# Shaping a nanobody against ribosomal protein uL29

The target is large ribosomal subunit protein uL29 from Berkelbacteria bacterium.

Target sequence: MSQSNKFLTSIRKYDPKKLTEEIGKRNEAIRTLRFDLGFGTVSSLKDLRVARRELAQLKTVLKEKSLAETK

Starting nanobody, numbered sequentially rather than by an antibody scheme: DVQLQASGGGSVQAGGSLRLSCVASQNIDSFAQMGWYRQVPGSQRERVALIGSDSTYYAGSVEGRFTISRDNAKNSIYLQMNNLKPEDSAVYYCRAIGTAIYWGQGTQVTVSS

This is the structural model for those sequences.
């Protein structure tokens, strides 16, 4: 996906501290969006899917940087 | 205690442009997502555009015509709406997602043919 590629390119420039901050924000947003889905006044399903995808990408990039440091 | 103040709505003829602004009472870098939603009476609010730190998403009906942007120094997001159509007429709301979901007041956009 062209948006996923743009996001990955951008976050690969982040240092590990910034990546950890962005992961924290996504974890908080996912918790919030899951709660909102339970009350159902506005559909947050697509928003939740976007947040989950970005979380996975951030964690992947953080792991990549971690492995590069030990090599 | 998070407040979002939306502005910039108005009336324009089809083909015209408007720029919406949404100012937050806190640093917007703390939100994982912000965005614009719109609602026509009798319908659910629909997503128009989302913006994160390094990501944007648009509804298919507005892609290529609308641009979402952010200015962290002004704690603001914007929606530049070009080539407006009568079906874009709605109340537009900004939203932020952090420790809770925060909604701004609506701003009316009316596009006449």
């Amino acid at each position: 996906m062209s948006q996923s590629n743009k996001f990955l390119t951008s976050i690969r420039k982040y240092d590990p501290k910034k990546l950890t901050e962005e992961i924290g924000k996504r974890n908080e947003a996912i918790r919030t969006l899951r709660f909102d889905l339970g009350f159902g006044t506005v559909s947050s399903l697509k928003d939740l899917r976007v947040a989950r995808r970005e979380l996975a990408q951030l964690k992947t990039v953080l792991k990549e940087k971690s492995l590069a440091e030990t090599k | 205690d998070v407040q979002l103040q939306a502005s910039g709505g108005g009336s324009v003829q089809a083909g015209g442009s408007l720029r919406l602004s949404c100012v937050a009472s806190q640093n917007i870098d703390s939100f994982a997502q912000m965005g614009w939603y719109r609602q026509v009476p009798g319908s659910q609010r629909e997503r128009v555009a989302l913006i994160g730190s390094d990501s944007t998403y648009y509804a298919g009906s507005v892609e290529g015509r609308f641009t979402i942007s952010r200015d962290n120094a002004k704690n603001s997001i914007y929606l530049q709406m070009n080539n407006l159509k009568p079906e874009d007429s709605a109340v537009y709301y900004c939203r932020a997602i952090g420790t809770a979901i925060y909604w701004g007041q609506g701003t009316q956009v009316t596009v006449s043919s």

Every structure and outcome here is a computed prediction, not an experimental measurement.

## Contacts across the three CDR loops

Problem: Binder D29 forms salt bridges with target K18 and K25, while S53 and T56 hydrogen-bond to target E22 and Q3, respectively. Rank D29W+S53N+T56L against the parent, the best design so far: which binds more strongly?

Solution: The parent, here the starting nanobody, is predicted to bind much more strongly. The variant has no reliable placement on the target. Losing the charge beside two lysines may contribute.

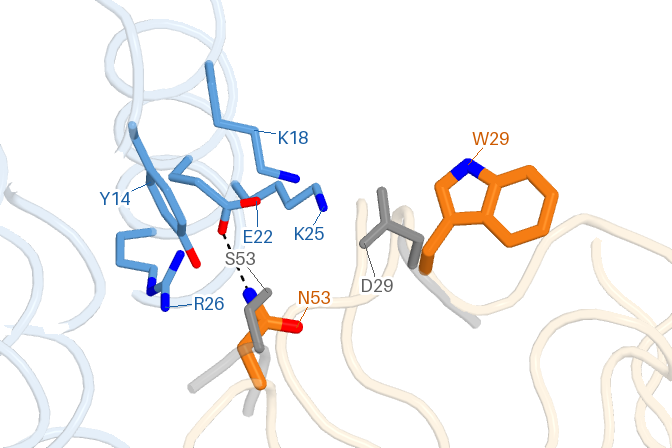
S53N and D29W near target K18, E22 and K25, with old side chains gray, new ones orange and target residues blue. Dashes in these pictures mark polar contacts in a single prediction; the discussion ignores those that don't recur across predictions.

Problem: Binder A32 rests against target K25, D54 meets target F7, S10 and Y14, and I97 lies on target A29, T32 and L33. A32P+D54P+I97F: keep or toss?

Solution: Toss; predicted binding worsens greatly, and the new contacts are uncertain. Two prolines may distort the loops, and phenylalanine may fit poorly where isoleucine sits.

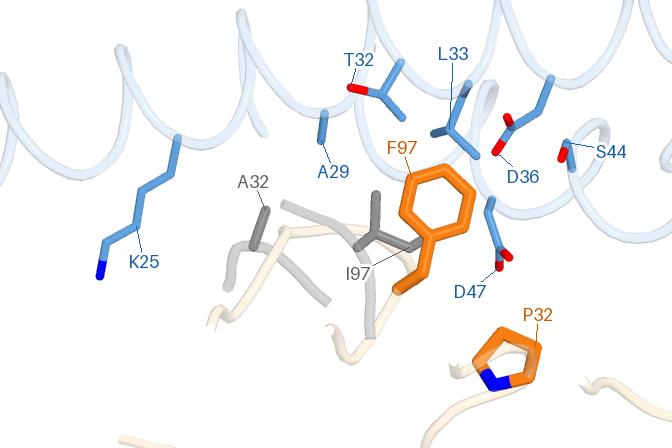
I97F and A32P near target K25, A29, T32 and L33.

Problem: D29F+I97M replaces the binder's partner for target K18 and K25 and its contact with target A29, T32 and L33. Does this design bind more tightly?

Solution: No; modelled binding is much weaker, with no dependable arrangement. Phenylalanine cannot form salt bridges, and flexible methionine lacks isoleucine's branched shape. Either could matter.

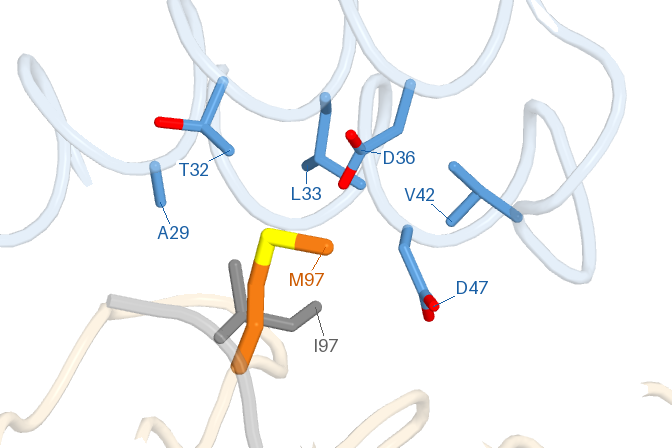
I97M beside target A29, T32 and L33.

## Binder R95 and the polar loop contacts

Problem: Binder Q33 hydrogen-bonds to the backbone of target D47. Binder R95 pairs with that aspartate's charge and bonds to target S44. What's the verdict on Q33D+R95A?

Solution: Unfavourable, with weaker predicted binding and unresolved contacts. Adding an acid while removing a positive charge probably suits the surroundings of target D47 poorly.

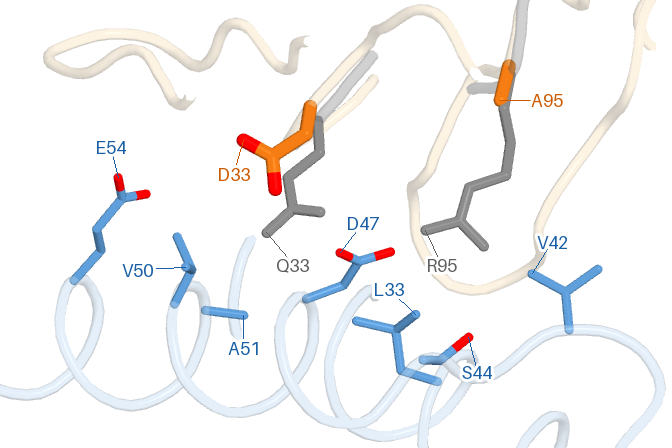
Q33D and R95A, overlaid on the parent's pose, near target S44, D47 and E54.

Problem: In CDR2, S53 bonds to target E22, and D54 contacts target F7, S10 and Y14. Which binds more strongly, S53H+D54F or the parent?

Solution: The parent, by a wide predicted margin. The variant cannot be placed with confidence; two rings may crowd a spot occupied by small hydrogen-bonding groups.

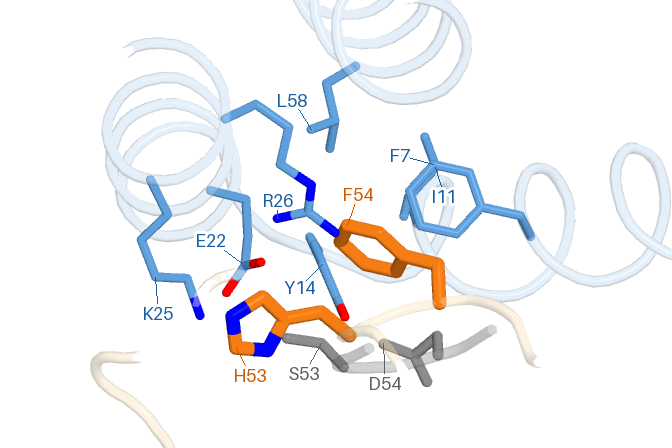
D54F and S53H, overlaid on the parent's pose, near target F7, Y14 and E22.

Problem: Binder S30 only grazes target K25, whereas R95 engages target S44 and D47. Is S30A+R95S one to keep?

Solution: Toss it; computed binding falls sharply, and no clear binding mode emerges. Both designs that remove R95 fare worse, suggesting that its salt bridge matters, though neither isolates it.

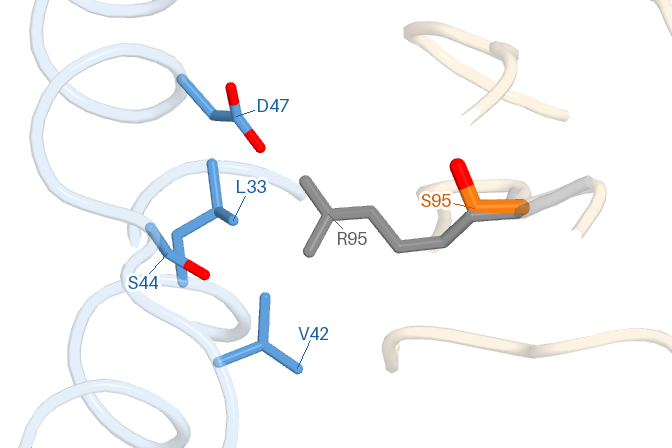
R95S, overlaid on the parent's pose, near target S44 and D47.

Problem: Binder S55 hydrogen-bonds to target E54, and the G98 backbone bonds to target T32. Does S55V+G98H tighten binding?

Solution: No; binding is expected to weaken, and the geometry is uncertain. Valine lacks serine's hydroxyl, and histidine may be too bulky for this part of CDR3.

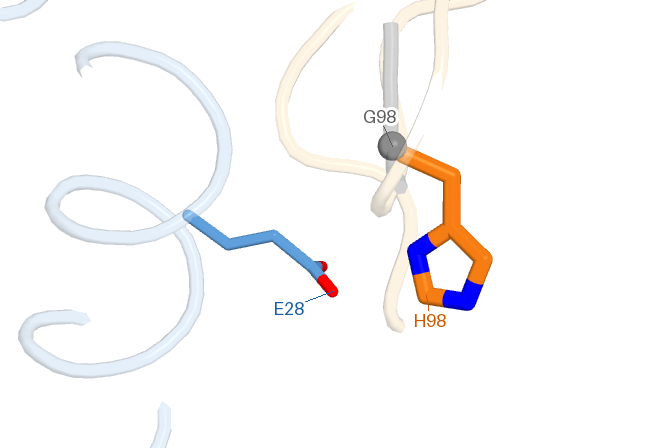
G98H, overlaid on the parent's pose, near target E28.

## The CDR3 tip and the central face

Problem: Binder D54 meets target F7, S10 and Y14. Binder T99 leans on target E28 and bonds through its backbone to target T32. What's the verdict on D54Y+T99R?

Solution: Strongly unfavourable in the prediction, with no trustworthy placement. Arginine could in principle pair with target E28, but the two larger side chains may be hard to accommodate.

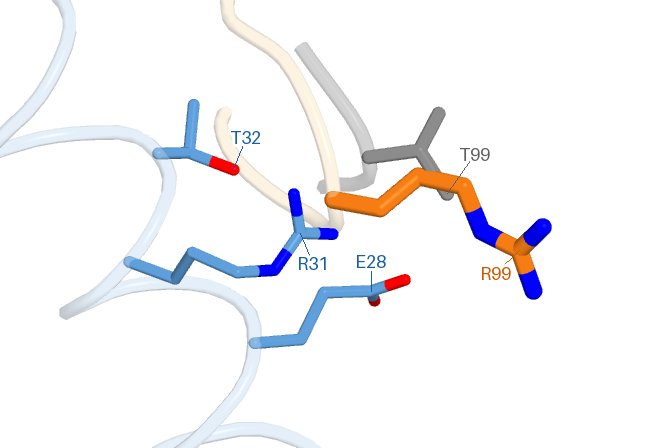
T99R, overlaid on the parent's pose, near target E28, R31 and T32.

Problem: Binder S30 brushes target K25, and G98 makes a backbone hydrogen bond to target T32. How does S30Y+G98S rank against the parent?

Solution: The variant is predicted to be stronger and becomes the parent. S98 keeps the backbone bond, and Y30 only skims target E28. Elsewhere, binder L50 gains contact with target V50, and D54 bonds to target S10. The contacts at the replaced positions do not explain the gain.

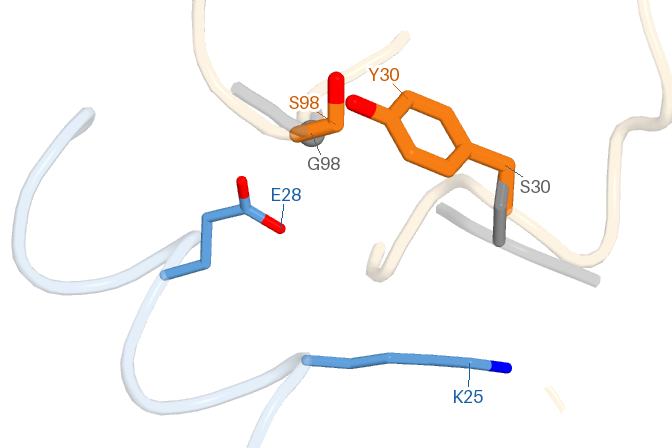
G98S and S30Y near target K25 and E28.

Problem: Binder Q33 bonds to the target D47 backbone, G52 has no steady contact, and Y57 touches target Q3 and V50 while bonding to target E54. Q33F+G52N+Y57E: keep or toss?

Solution: Keep; predicted binding improves greatly, and all three replacements carry forward. F33 nestles among target R26, A29, V50, A51 and E54. N52 hydrogen-bonds to target E54, while E57 retains contact with target V50 and forms a salt bridge with target R53. Broader packing and complementary polar partners plausibly outweigh losses such as the bond from binder S53 to target E22, but each replacement's share is unknown.

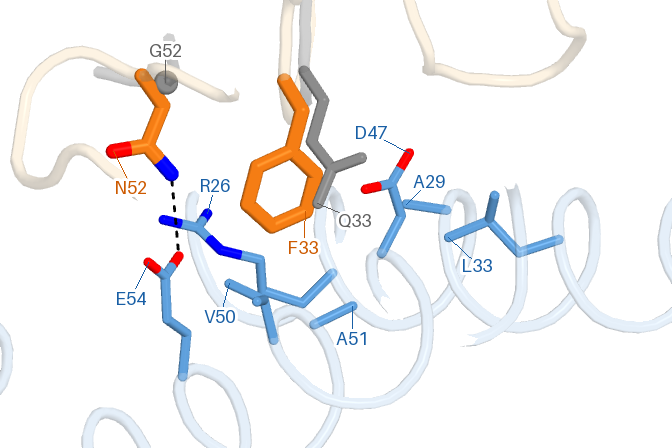
Q33F and G52N among target R26, A29, V50, A51 and E54.

Problem: Binder F31 grazes target K25, F33 fills the patch around target A29 and A51, and N52 bonds to target E54. Does F31M+F33Y+N52V bind more tightly than the parent?

Solution: No; modelled binding is much weaker. M31 stays marginal. Y33 bonds to target E54 but loses target R26 and V50, while V52 gives up the hydrogen bond. The added hydroxyl may shift the ring from its seat, and binder L50 also loses its packing.

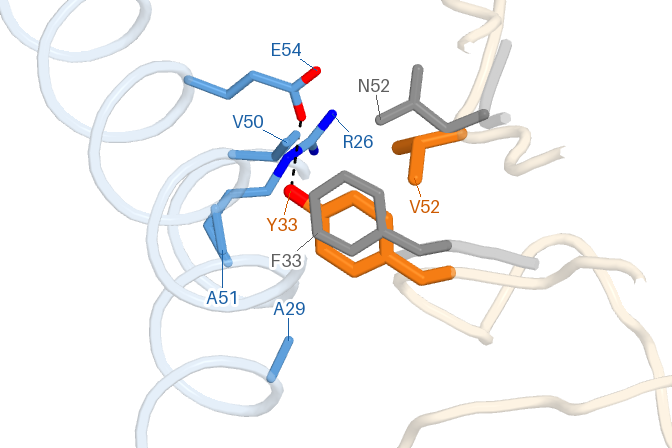
F33Y and N52V near target R26, A29, V50, A51 and E54.

Problem: Binder D29 now makes only a backbone bond to target K25. F33 covers the patch around target A51, and I97 touches target A29, L33 and D47. What's the verdict on D29S+F33G+I97F?

Solution: Unfavourable, with far weaker predicted binding and no settled pose. Glycine probably leaves a hollow that a ring at position 97 cannot make up for.

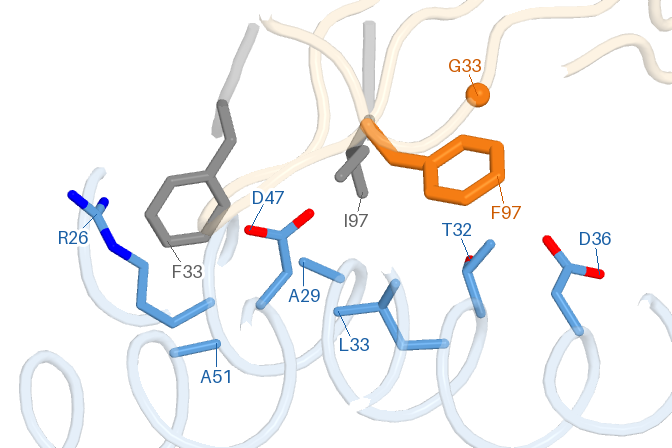
I97F and F33G near target R26, A29, L33 and A51.

Problem: Binder T56 hydrogen-bonds to target Q3, and I97 rests on target A29, L33 and D47. Which is stronger, T56A+I97T or the parent?

Solution: The parent is predicted to bind more strongly. A56 scarcely reaches target Q3, and T97 keeps only target A29 and L33. Links elsewhere also disappear, including binder S55 to target E54 and binder R95 to target D36. The smaller side chains may support the loops less well.

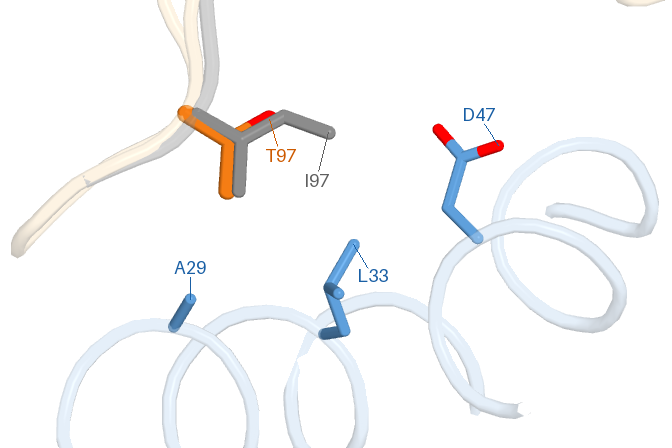
I97T beside target A29, L33 and D47.

## The hydrophobic centre and its polar rim

Problem: The binder's D29 backbone bonds to target K25, while F33 and I97 together cover target A29, L33, V50 and A51. D29L+F33L+I97T: keep or toss?

Solution: Toss; computed binding worsens greatly, leaving the contacts undefined. Leucine is hydrophobic but may not reproduce the ring's broad surface at position 33, and threonine shrinks the neighbouring side chain.

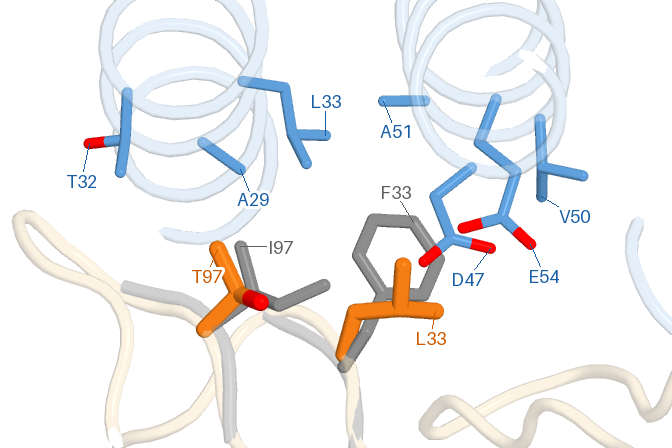
F33L and I97T, overlaid on the parent's pose, near target A29, L33, V50 and A51.

Problem: Binder T99 touches target E28 and bonds through its backbone to target T32, while I101 lies against target T32 and D36. Does T99S+I101S bind more tightly?

Solution: Yes, it is predicted to, and it becomes the parent. S99 preserves both contacts, and S101 hydrogen-bonds to target D36, whose carboxylate probably suits a hydroxyl better than a hydrocarbon. Binder framework residues Y37, Q44 and R45 gain contacts with target V42, G40 and S43, respectively, although a few others lapse, including binder R95's bond to target S44.

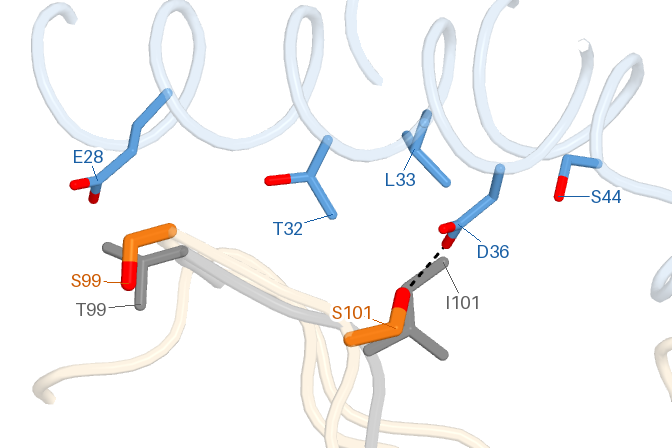
I101S and T99S near target E28, T32 and D36.

Problem: Binder E57 touches target V50 and pairs with target R53, while S101 bonds to target D36. What's the verdict on E57W+S101R?

Solution: Unfavourable, with much weaker modelled binding. W57 contacts target Q3, V50 and E54, and R101 forms a salt bridge with target D36. These gains apparently cannot offset losing the bridge to target R53 and some packing by binder L50 and D54.

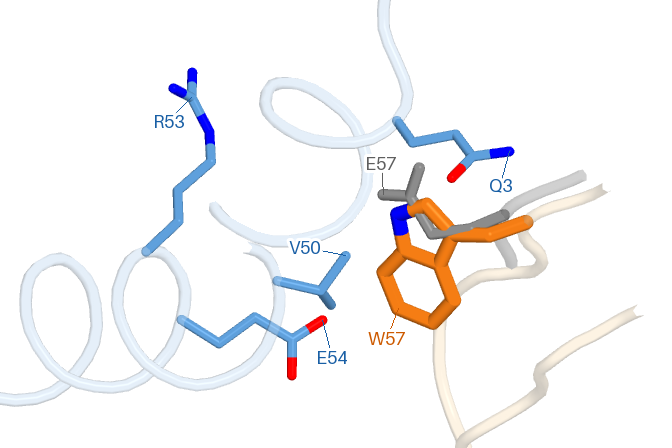
E57W near target Q3, V50, R53 and E54.

Problem: Binder F31 brushes target K25. Binder D54 lies against target F7, S10, I11 and Y14, bonding to the serine and tyrosine despite the like charge of target E22 nearby. How does F31L+D54V rank against the parent?

Solution: The parent is stronger in the prediction. L31 remains peripheral, and V54 keeps only target F7. Aspartate's fit and hydrogen bonds seem worth more than relief from repulsion.

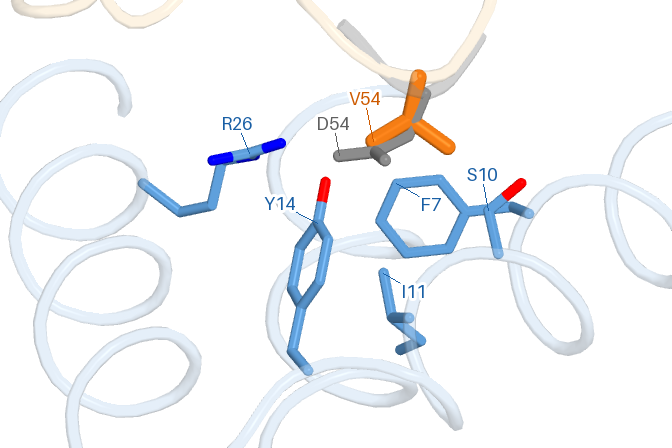
D54V near target F7, S10, I11 and Y14.

Problem: Binder Y30 now skims target K25, L50 rests on target D47 and V50, and I97 covers target A29, T32 and L33. Y30M+L50Y+I97N: keep or toss?

Solution: Toss; predicted binding drops steeply. M30 stays marginal, Y50 touches target V50 and bonds to target E54, and N97 retains only target T32. Binder F33 trades target R26, A29 and V50 for target L33 and D47, suggesting that changes around the ring displace it.

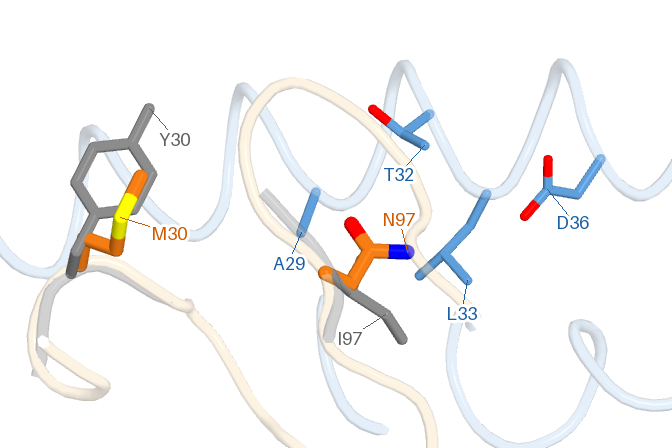
I97N and Y30M, with target A29, T32, L33 and D36.

Problem: Binder Y30 lightly touches target K25, F33 occupies the patch around target A51, and N52 bonds to target E54. Does Y30F+F33N+N52D bind more tightly?

Solution: No; binding is expected to be far weaker, and no reliable complex emerges. Asparagine probably sacrifices the ring's packing, while D52 may repel target E54.

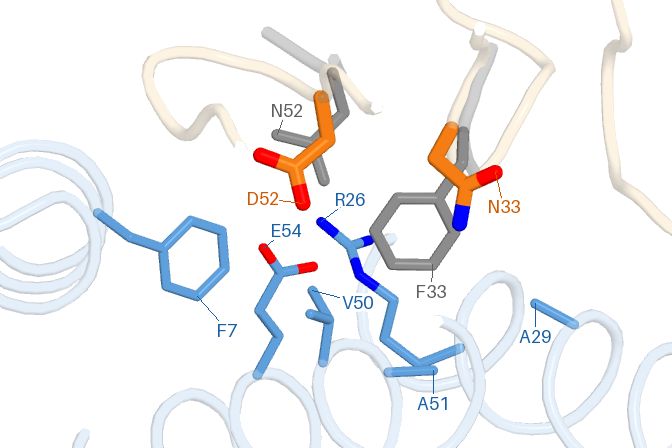
F33N and N52D near target R26, A29, A51 and E54.

## The whole interface

The best design carries S30Y+Q33F+G52N+Y57E+G98S+T99S+I101S and is predicted to bind far more strongly than the start.

Final sequence: DVQLQASGGGSVQAGGSLRLSCVASQNIDYFAFMGWYRQVPGSQRERVALINSDSTEYAGSVEGRFTISRDNAKNSIYLQMNNLKPEDSAVYYCRAISSASYWGQGTQVTVSS

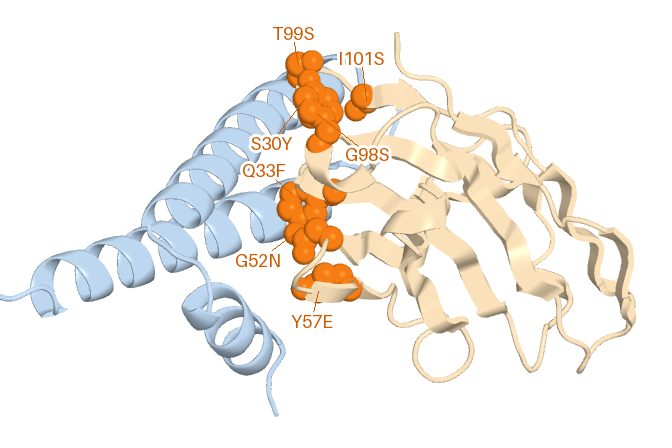
The final complex, with the target pale blue, the binder pale orange and side chains that differ from the start as orange spheres.

Every design combines replacements, so preferences at single positions are inferences. At the centre, the predictions favour phenylalanine at binder position 33, against target R26, A29, V50, A51 and E54, flanked by the binder's aliphatic L50 and I97.

Around that centre, they favour matched polar partners: binder N52 and S55 for target E54, D54 for target S10 and Y14, E57 for target R53, and R95 for target D36 and D47. Small serines suit CDR3, where positions 98 and 99 bond through the backbone to target T32 and position 101 bonds to target D36.

The predictions disfavour designs that shrink or hydroxylate binder F33, swap I97 for aromatic, flexible or polar side chains, remove R95, or put hydrophobic groups in place of CDR2's hydrogen-bonding residues. A new hydrogen bond or salt bridge appears to help little when the central packing is disturbed.